# Interface replacements in a minibinder against a Desulfovibrio restriction endonuclease subunit S

Target, restriction endonuclease subunit S from Desulfovibrio (possibly a single domain): MSFQTRSKVYEQGNAIKKTIYYGHYYITRNKYNELSAFSVKWGDIIISCAGTIGEIYKLPESCENGVINQALMRVRTYKNIDENFFEYYFTGVLKNNVIDQANGTAIRNIPPFKILKAMPIILPSLPEQQEIVRILDRIFAKEQQAREAAENVLQRIDQMKKAILARAFRGELD

Starting minibinder, 74 residues: FGDFDPTNDEESRVFAWEVLAAARDDRVPEEEGDDVLRKLEAARRHATDEDVRESVEEAIAVLKFALDLRRARR

Predicted complex (target, then binder):
């Protein structure tokens, strides 16, 4: 039994804590095959839809193959959308709208596919998406070096992230 | 889960969203599952607003999935 390819069931804790090591829920290979529509793999994105709603996590290469549970949404980005860009976009643009809608309706589980439908039809090109990710990654990586500079860098990063993402989704990239 | 008029789209929307939230939290009792699904299916058949139909269909899918996972755990 322990030597068979048992499959992990990912839970909202995996998205909230941003780790594959949370949780001990496993199912048989037969059950995994029955649930193949809910399967996940390396590079898939999971988003919490219960508890702390709107937490996002891209599954790393080391993840176990498995399925999501009913408290998660799986997002598999289309080939013209960089997965790291989507995480920044969701965090910087979409997450607050999802949380506000949940609070405003007293229903805390907004259907996650509506988030994707809200994305603009016109996206930056894939190279532009990758450049935005590189810039944001570099800015965040510098965060550790100075306390006073860290506040200024954090303010700049926040303004830059909001401006870049907002312009990108309005078709304004200069 | 209360009674509602499945021919009334607004009542169906509220019911679907309540079921969806409960199913995601794993709070739909197993013994109520079939009755709740029957009510959702009636709402799906009568829905005239596409957004309502989509919400009802999502509630059905998530509830079935939640119950199936709960049974697989035993």

The binder meets the target with its first and third helices. On helix 3, Phe65 sits among target Leu35, Phe38, Ile68, Asn69 and Gln70. Further along, Asp68 pairs with Lys31 on a target helix, while Leu69 and Arg73 reach Tyr25 on a target strand. Earlier in helix 3, Glu58 rests on Pro111 in a target loop. From helix 1, Trp17 touches target Ile107, and Arg24 reaches target Cys49 and the Ile110 backbone.

All structures and effects here come from computation, with nothing measured at the bench. Each mutant carries replacements in the binder and is compared with the reference, the best design up to that point.

## Asp68Glu

The Asp68Glu mutation is predicted to leave affinity about where it was. Glutamate keeps the salt bridge to target Lys31 and reaches target Leu35, but it also brings its charge near target Glu34. The added packing and the repulsion may cancel, and Asp68 stays.

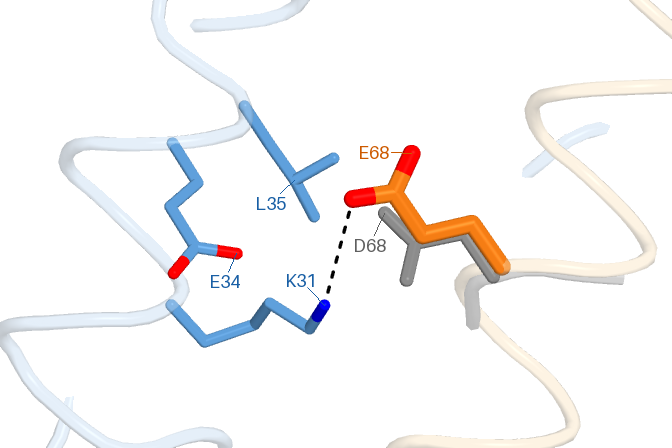
Asp68Glu, with the old side chain in gray, the new one in orange, and target Lys31, Glu34 and Leu35 in blue. Only one of the repeated predictions is pictured each time, with dashes for its possible hydrogen bonds; the description keeps to bonds found in a majority of the models.

## Glu54Phe

Per the model, Glu54Phe probably lowers affinity for the target. Binder Glu54 only grazes target Phe113, and although a second ring might in principle stack there, the mutant has no reliable docked arrangement. The contacts cannot tell us why, and the glutamate is kept.

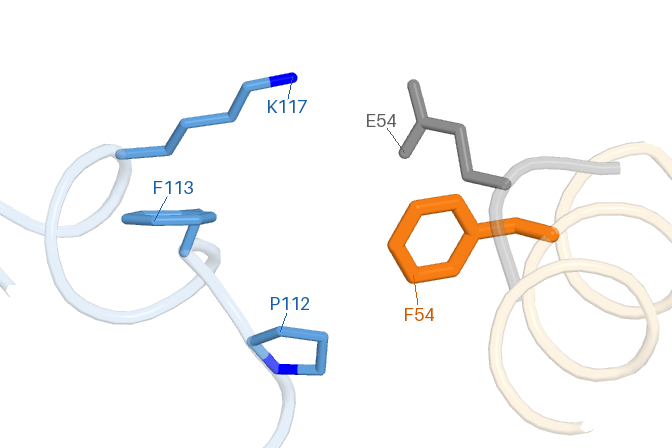
Glu54Phe beside target Pro112, Phe113 and Lys117.

## Phe1Met + Glu54Phe

The Phe1Met + Glu54Phe variant, modelled with the target, is seemingly a much weaker binder. Binder Phe1 lies in a loop with no lasting target contact, and the complex is again uncertain. Methionine there evidently fails to rescue Glu54Phe, so both are dropped.

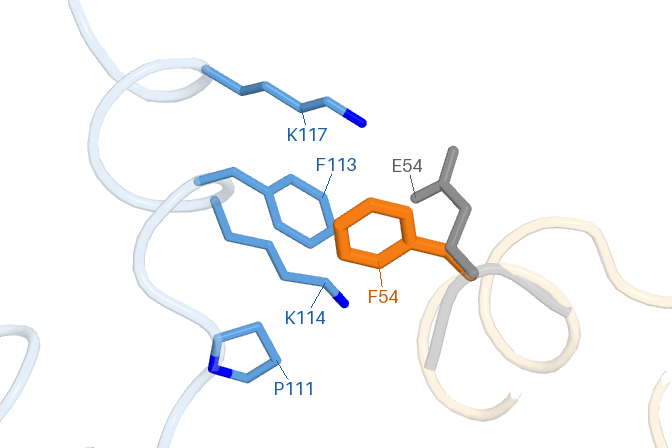
Glu54Phe in the double mutant, laid onto the reference pose near target Pro111, Phe113, Lys114 and Lys117.

## Glu58Lys

With Glu58Lys, predicted binding appears greatly diminished. The glutamate lies against target Pro111, whereas the lysine mutant cannot be placed with confidence. This stretch of the target carries Arg108 and Lys114, so a positive charge may be unwelcome. The reference is unchanged.

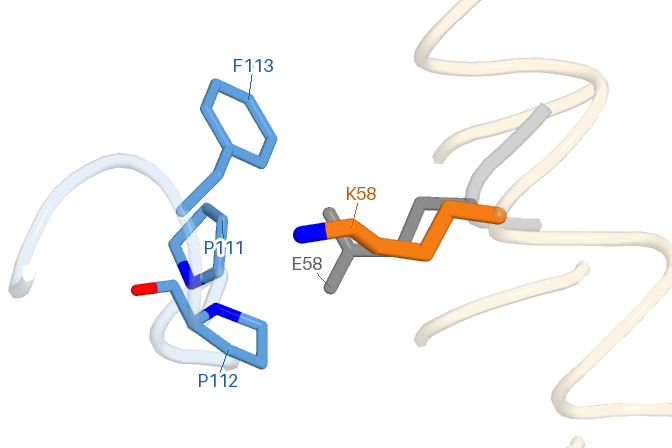
Glu58Lys beside target Pro111, Pro112 and Phe113.

## Ala23Val + Glu58Asp

The Ala23Val + Glu58Asp pair severely compromises predicted affinity. In the reference, binder Ala23 just brushes target Gln70. Valine might crowd that spot, or the shorter aspartate might lose target Pro111, but without a dependable pose or single mutants we cannot assign the loss. Neither is kept.

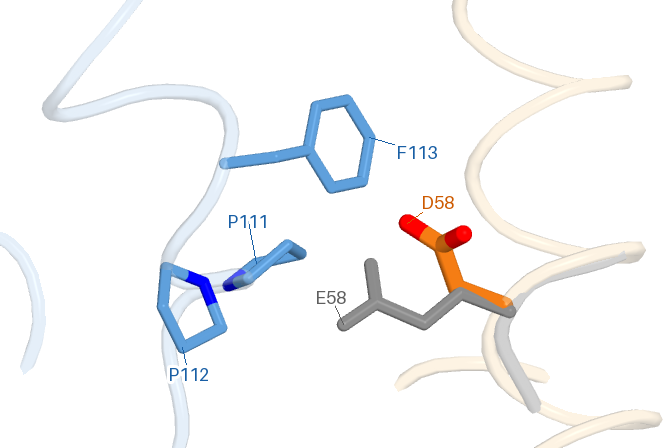
Glu58Asp in the double mutant, superposed on the reference pose with target Pro111, Pro112 and Phe113.

## Glu58Trp

According to the model, Glu58Trp probably reduces affinity. Aromatic rings often pack well on proline, yet no trustworthy arrangement replaces the glutamate's contact with target Pro111. The bulky indole may fit poorly here, and the starting design remains the reference.

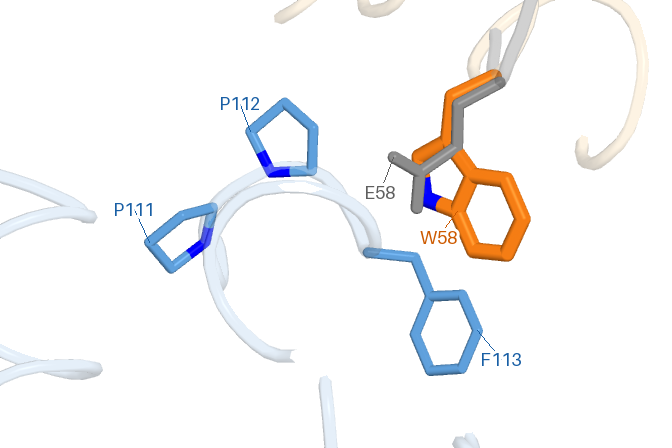
Glu58Trp next to target Pro111, Pro112 and Phe113.

## Ala66Arg

Modelled in complex, the Ala66Arg variant looks a far weaker binder. The alanine methyl packs against target Gln70, and the arginine mutant finds no convincing pose. There is probably too little room for a long, charged side chain, so alanine stays.

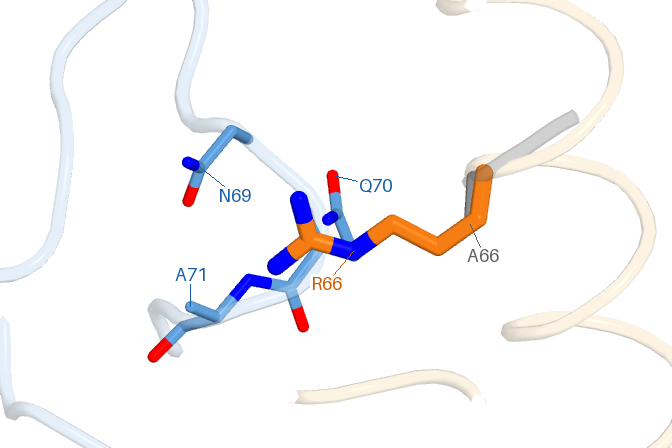
Ala66Arg laid onto the reference pose, with target Asn69, Gln70 and Ala71.

## Phe65Tyr

In the presence of Phe65Tyr, predicted binding appears enhanced. The ring still lies against target Leu35, Phe38, Asn69 and Gln70, while packing on target Ile68 gives way to a hydrogen bond to its backbone. Adding a polar contact while preserving most of the hydrophobic packing plausibly accounts for the gain. This mutant becomes the reference.

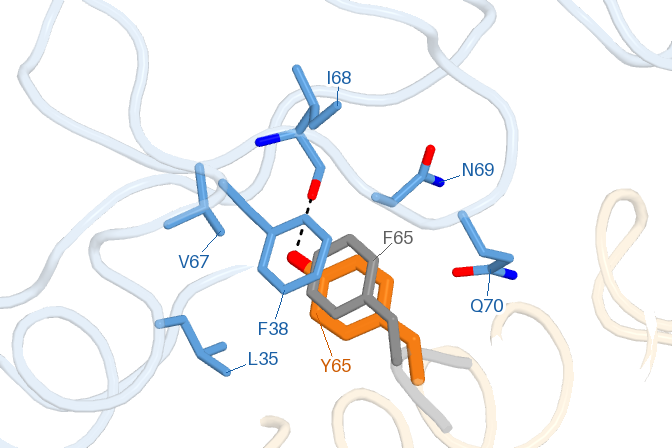
Phe65Tyr among target Leu35, Phe38, Val67, Ile68, Asn69 and Gln70.

## Arg71Lys

The Arg71Lys mutation is expected to make little difference to affinity. Neither side chain holds a steady contact with the target, and the charge is conserved. The reference keeps Arg71.

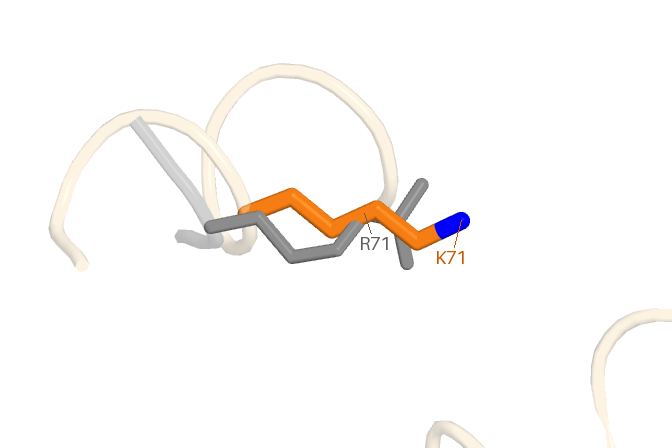
Arg71Lys, with no target residue close enough to draw.

## Glu58Asp + Tyr65Gln

Per the model, Glu58Asp + Tyr65Gln probably lowers affinity. Binder Glu58 has no persistent contact in this reference, and aspartate only skims target Pro111 and Phe113. Gln65 hydrogen-bonds to the backbone of target Ile68 and Asn69 but stops packing on target Leu35 and Asn69. Binder Leu69 picks up that leucine, while the backbone of binder Arg70 loses its bond to target Tyr25. Polar bonds may be a poor substitute for hydrophobic packing, though the aspartate could also contribute. The pair is set aside.

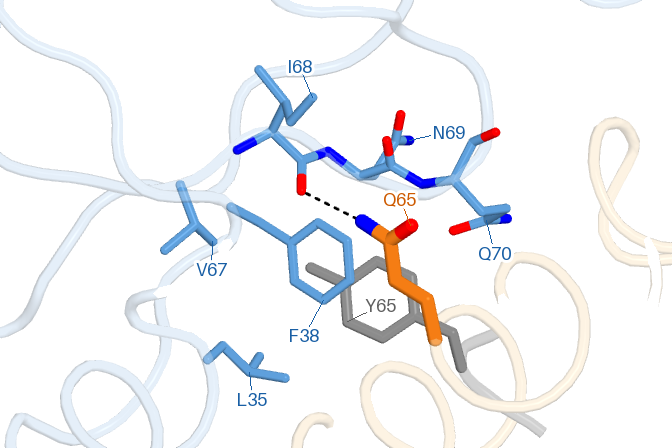
Tyr65Gln among target Leu35, Phe38, Val67, Ile68, Asn69 and Gln70.

## Ala66His

The Ala66His variant, modelled with the target, is seemingly a weaker binder. Histidine keeps the contact with target Gln70 and adds a hydrogen bond to it, but binder Trp17 comes away from target Thr105. Taken with the arginine result, this suggests that bulk here disturbs how the binder seats. Ala66 is retained.

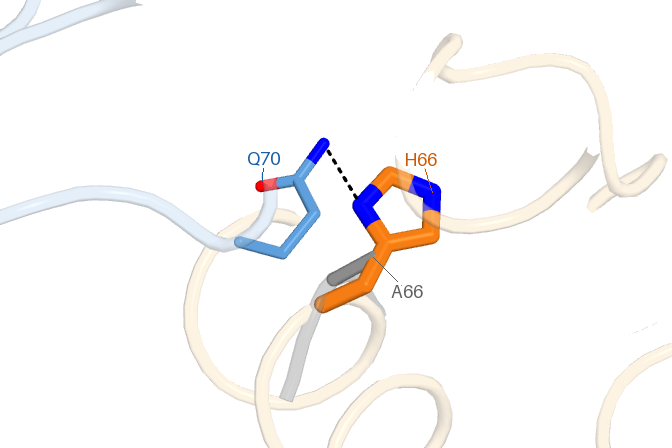
Ala66His beside target Gln70.

## Leu69Thr

With Leu69Thr, computed binding appears sharply diminished. Leucine packs against target Val9 and Asn69 while its backbone hydrogen-bonds to target Tyr25, and the threonine mutant cannot be docked reliably. A short, polar, beta-branched side chain presumably cannot cover the same surface. Leu69 stays.

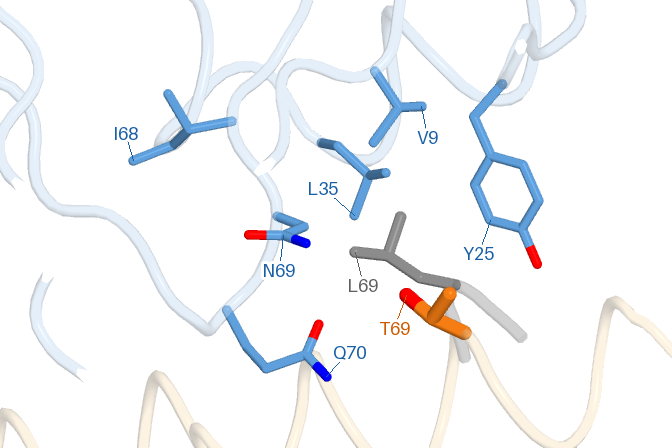
Leu69Thr with target Val9, Tyr25, Leu35, Ile68, Asn69 and Gln70.

## Glu58Tyr

The Glu58Tyr mutation boosts predicted affinity. Where glutamate has no stable contact, tyrosine lies along target Asn109, Ile110 and Pro111. Helix 1 engages the same region, with binder Trp17 moving from target Thr105 to Asn109 and binder Ala21 meeting target Arg108. Binder Arg24 gains a hydrogen bond to the backbone of target Gln70, although binder Ala23 and Val62 lose their contacts with that residue.

A single phenolic ring seems to suit this surface better than indole, with the caveat that tryptophan was tried in the Phe65 background. The new reference carries Tyr58 and Tyr65.

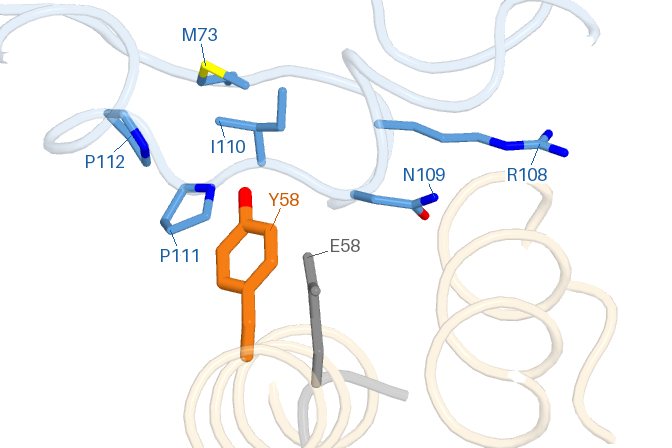
Glu58Tyr with target Met73, Arg108, Asn109, Ile110, Pro111 and Pro112.

## Tyr65Arg + Arg73Glu

In the model, Tyr65Arg + Arg73Glu probably lowers affinity a great deal. Arg65 loses target Leu35 and hydrogen-bonds to the target backbone at Leu72 instead of Ile68. Glu73 still rests on target Tyr25, but binder Leu69 trades its packing on that ring for target Leu35. A charge in a largely hydrophobic pocket is a likely cost, though we cannot separate it from the charge reversal at binder position 73. Neither goes forward.

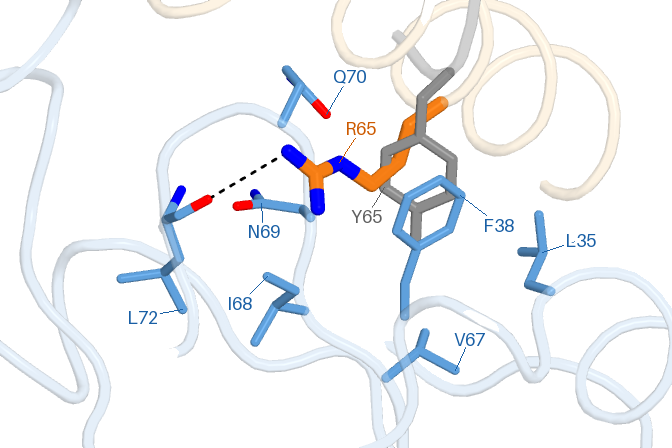
Tyr65Arg among target Leu35, Phe38, Ile68, Asn69, Gln70 and Leu72.

## Arg24Gln

The modelled Arg24Gln variant is seemingly a much weaker binder. Arginine packs against target Cys49 and Arg108 and hydrogen-bonds to the target backbone at Gln70 and Arg108. Glutamine instead touches target Ala71 and bonds to target Asn109. Helix 1 largely reverts to its earlier contacts, and binder Glu54 loses a salt bridge to target Lys114. Arginine's reach and multiple donors appear to tie separate target segments together, and it is retained.

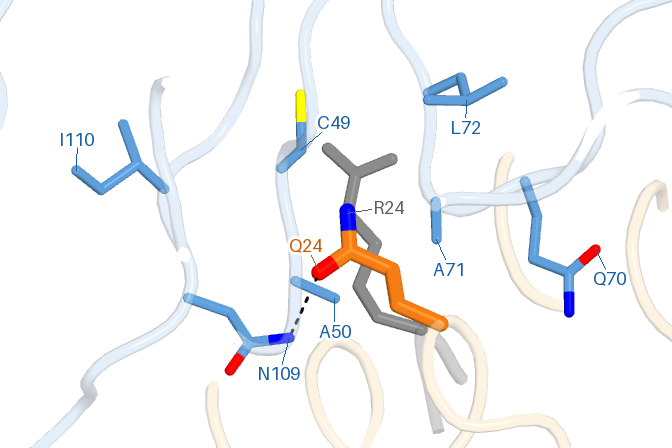
Arg24Gln with target Cys49, Ala50, Gln70, Ala71, Leu72, Asn109 and Ile110.

## Glu30Asp + Tyr65Leu

In the presence of Glu30Asp + Tyr65Leu, predicted binding appears enhanced. Binder position 30, on helix 2, makes no steady contact either way. Leu65 keeps target Leu35, Phe38 and Asn69 but gives up Gln70 and Ile68, hydrogen bond included. Elsewhere, binder Val62 regains target Gln70 and binder Asp68 packs against target Lys31. Binder Arg24 gains a bond to the backbone of target Leu72, while its own backbone releases target Gln70.

A smaller hydrophobic residue may let its neighbours settle closer, making the tyrosine's hydrogen bond dispensable, but neither replacement is tested alone. Both enter the reference.

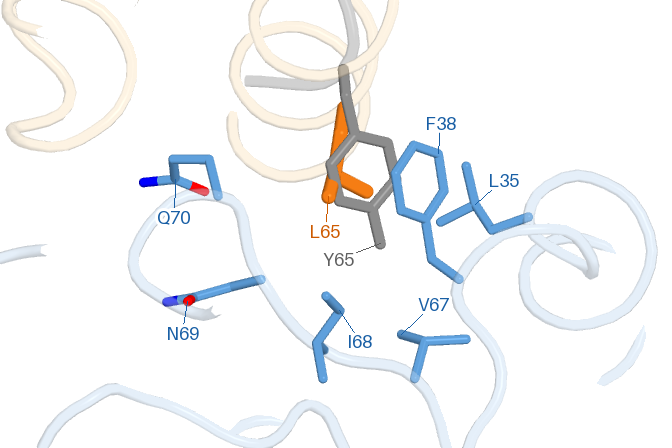
Tyr65Leu among target Leu35, Phe38, Val67, Ile68, Asn69 and Gln70.

## Trp17Asn + Asp68Thr

The Trp17Asn + Asp68Thr pair compromises predicted affinity. Asn17 still touches target Asn109, though with a much smaller side chain. Thr68 packs against target Lys31 and Leu35 and removes the repulsion with target Glu34, but forfeits the salt bridge to the lysine. Either change could be responsible, and both are dropped.

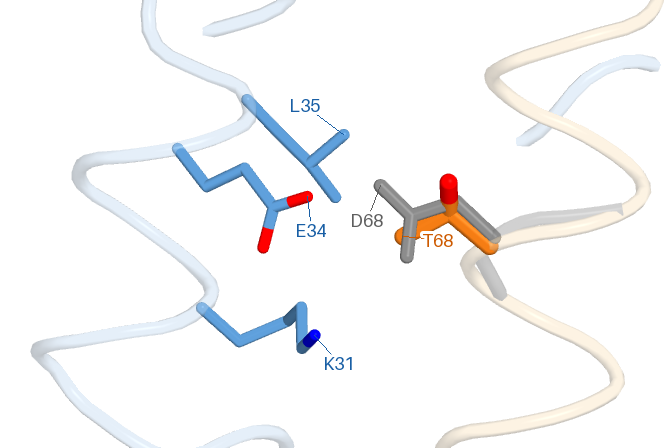
Asp68Thr beside target Lys31, Glu34 and Leu35.

## Glu30Asp + Glu58Tyr + Phe65Leu

The best design overall carries these three replacements and is predicted to bind far better than the start, with a confidently modelled interface.

Final sequence: FGDFDPTNDEESRVFAWEVLAAARDDRVPDEEGDDVLRKLEAARRHATDEDVRESVEYAIAVLKLALDLRRARR

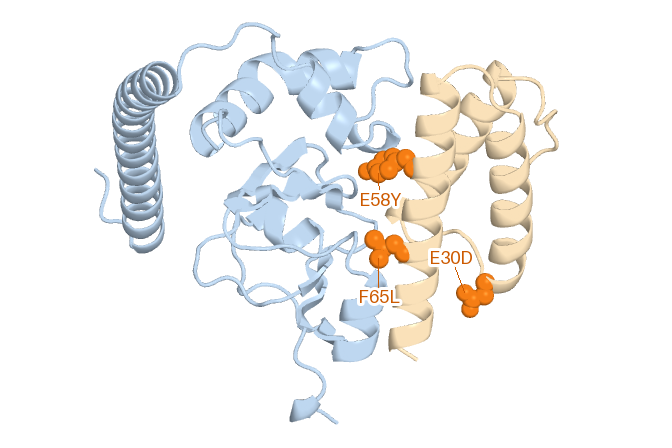
The final complex, with the target in pale blue, the binder in pale orange, and binder Asp30, Tyr58 and Leu65 as orange spheres.

On binder helix 3, the predictions favor tyrosine at 58, lying along target Asn109 to Pro112, and an uncharged, hydrophobic side chain at 65 against target Leu35 and Phe38. There tyrosine outranks phenylalanine, and leucine does better still, at least alongside Glu30Asp. They also favor a small alanine at 66 against target Gln70 and leucine at 69 over target Val9 and Tyr25. On helix 1, they favor arginine at 24, with its hydrogen bonds to the target backbone.

Around this core, the final model pairs binder acids with target bases: Asp25 with Arg108, Asp51 and Glu54 with Lys114, and Asp68 with Lys31, where glutamate does about as well. Binder Trp17 is worth keeping, although its contribution is never isolated.

The predictions disfavor phenylalanine at binder position 54, lysine or tryptophan at 58, bulk at 66, and shorter polar residues at 24 or 69. Aspartate at 58 and glutamine or arginine at 65 also look unpromising, though that evidence comes only from double mutants.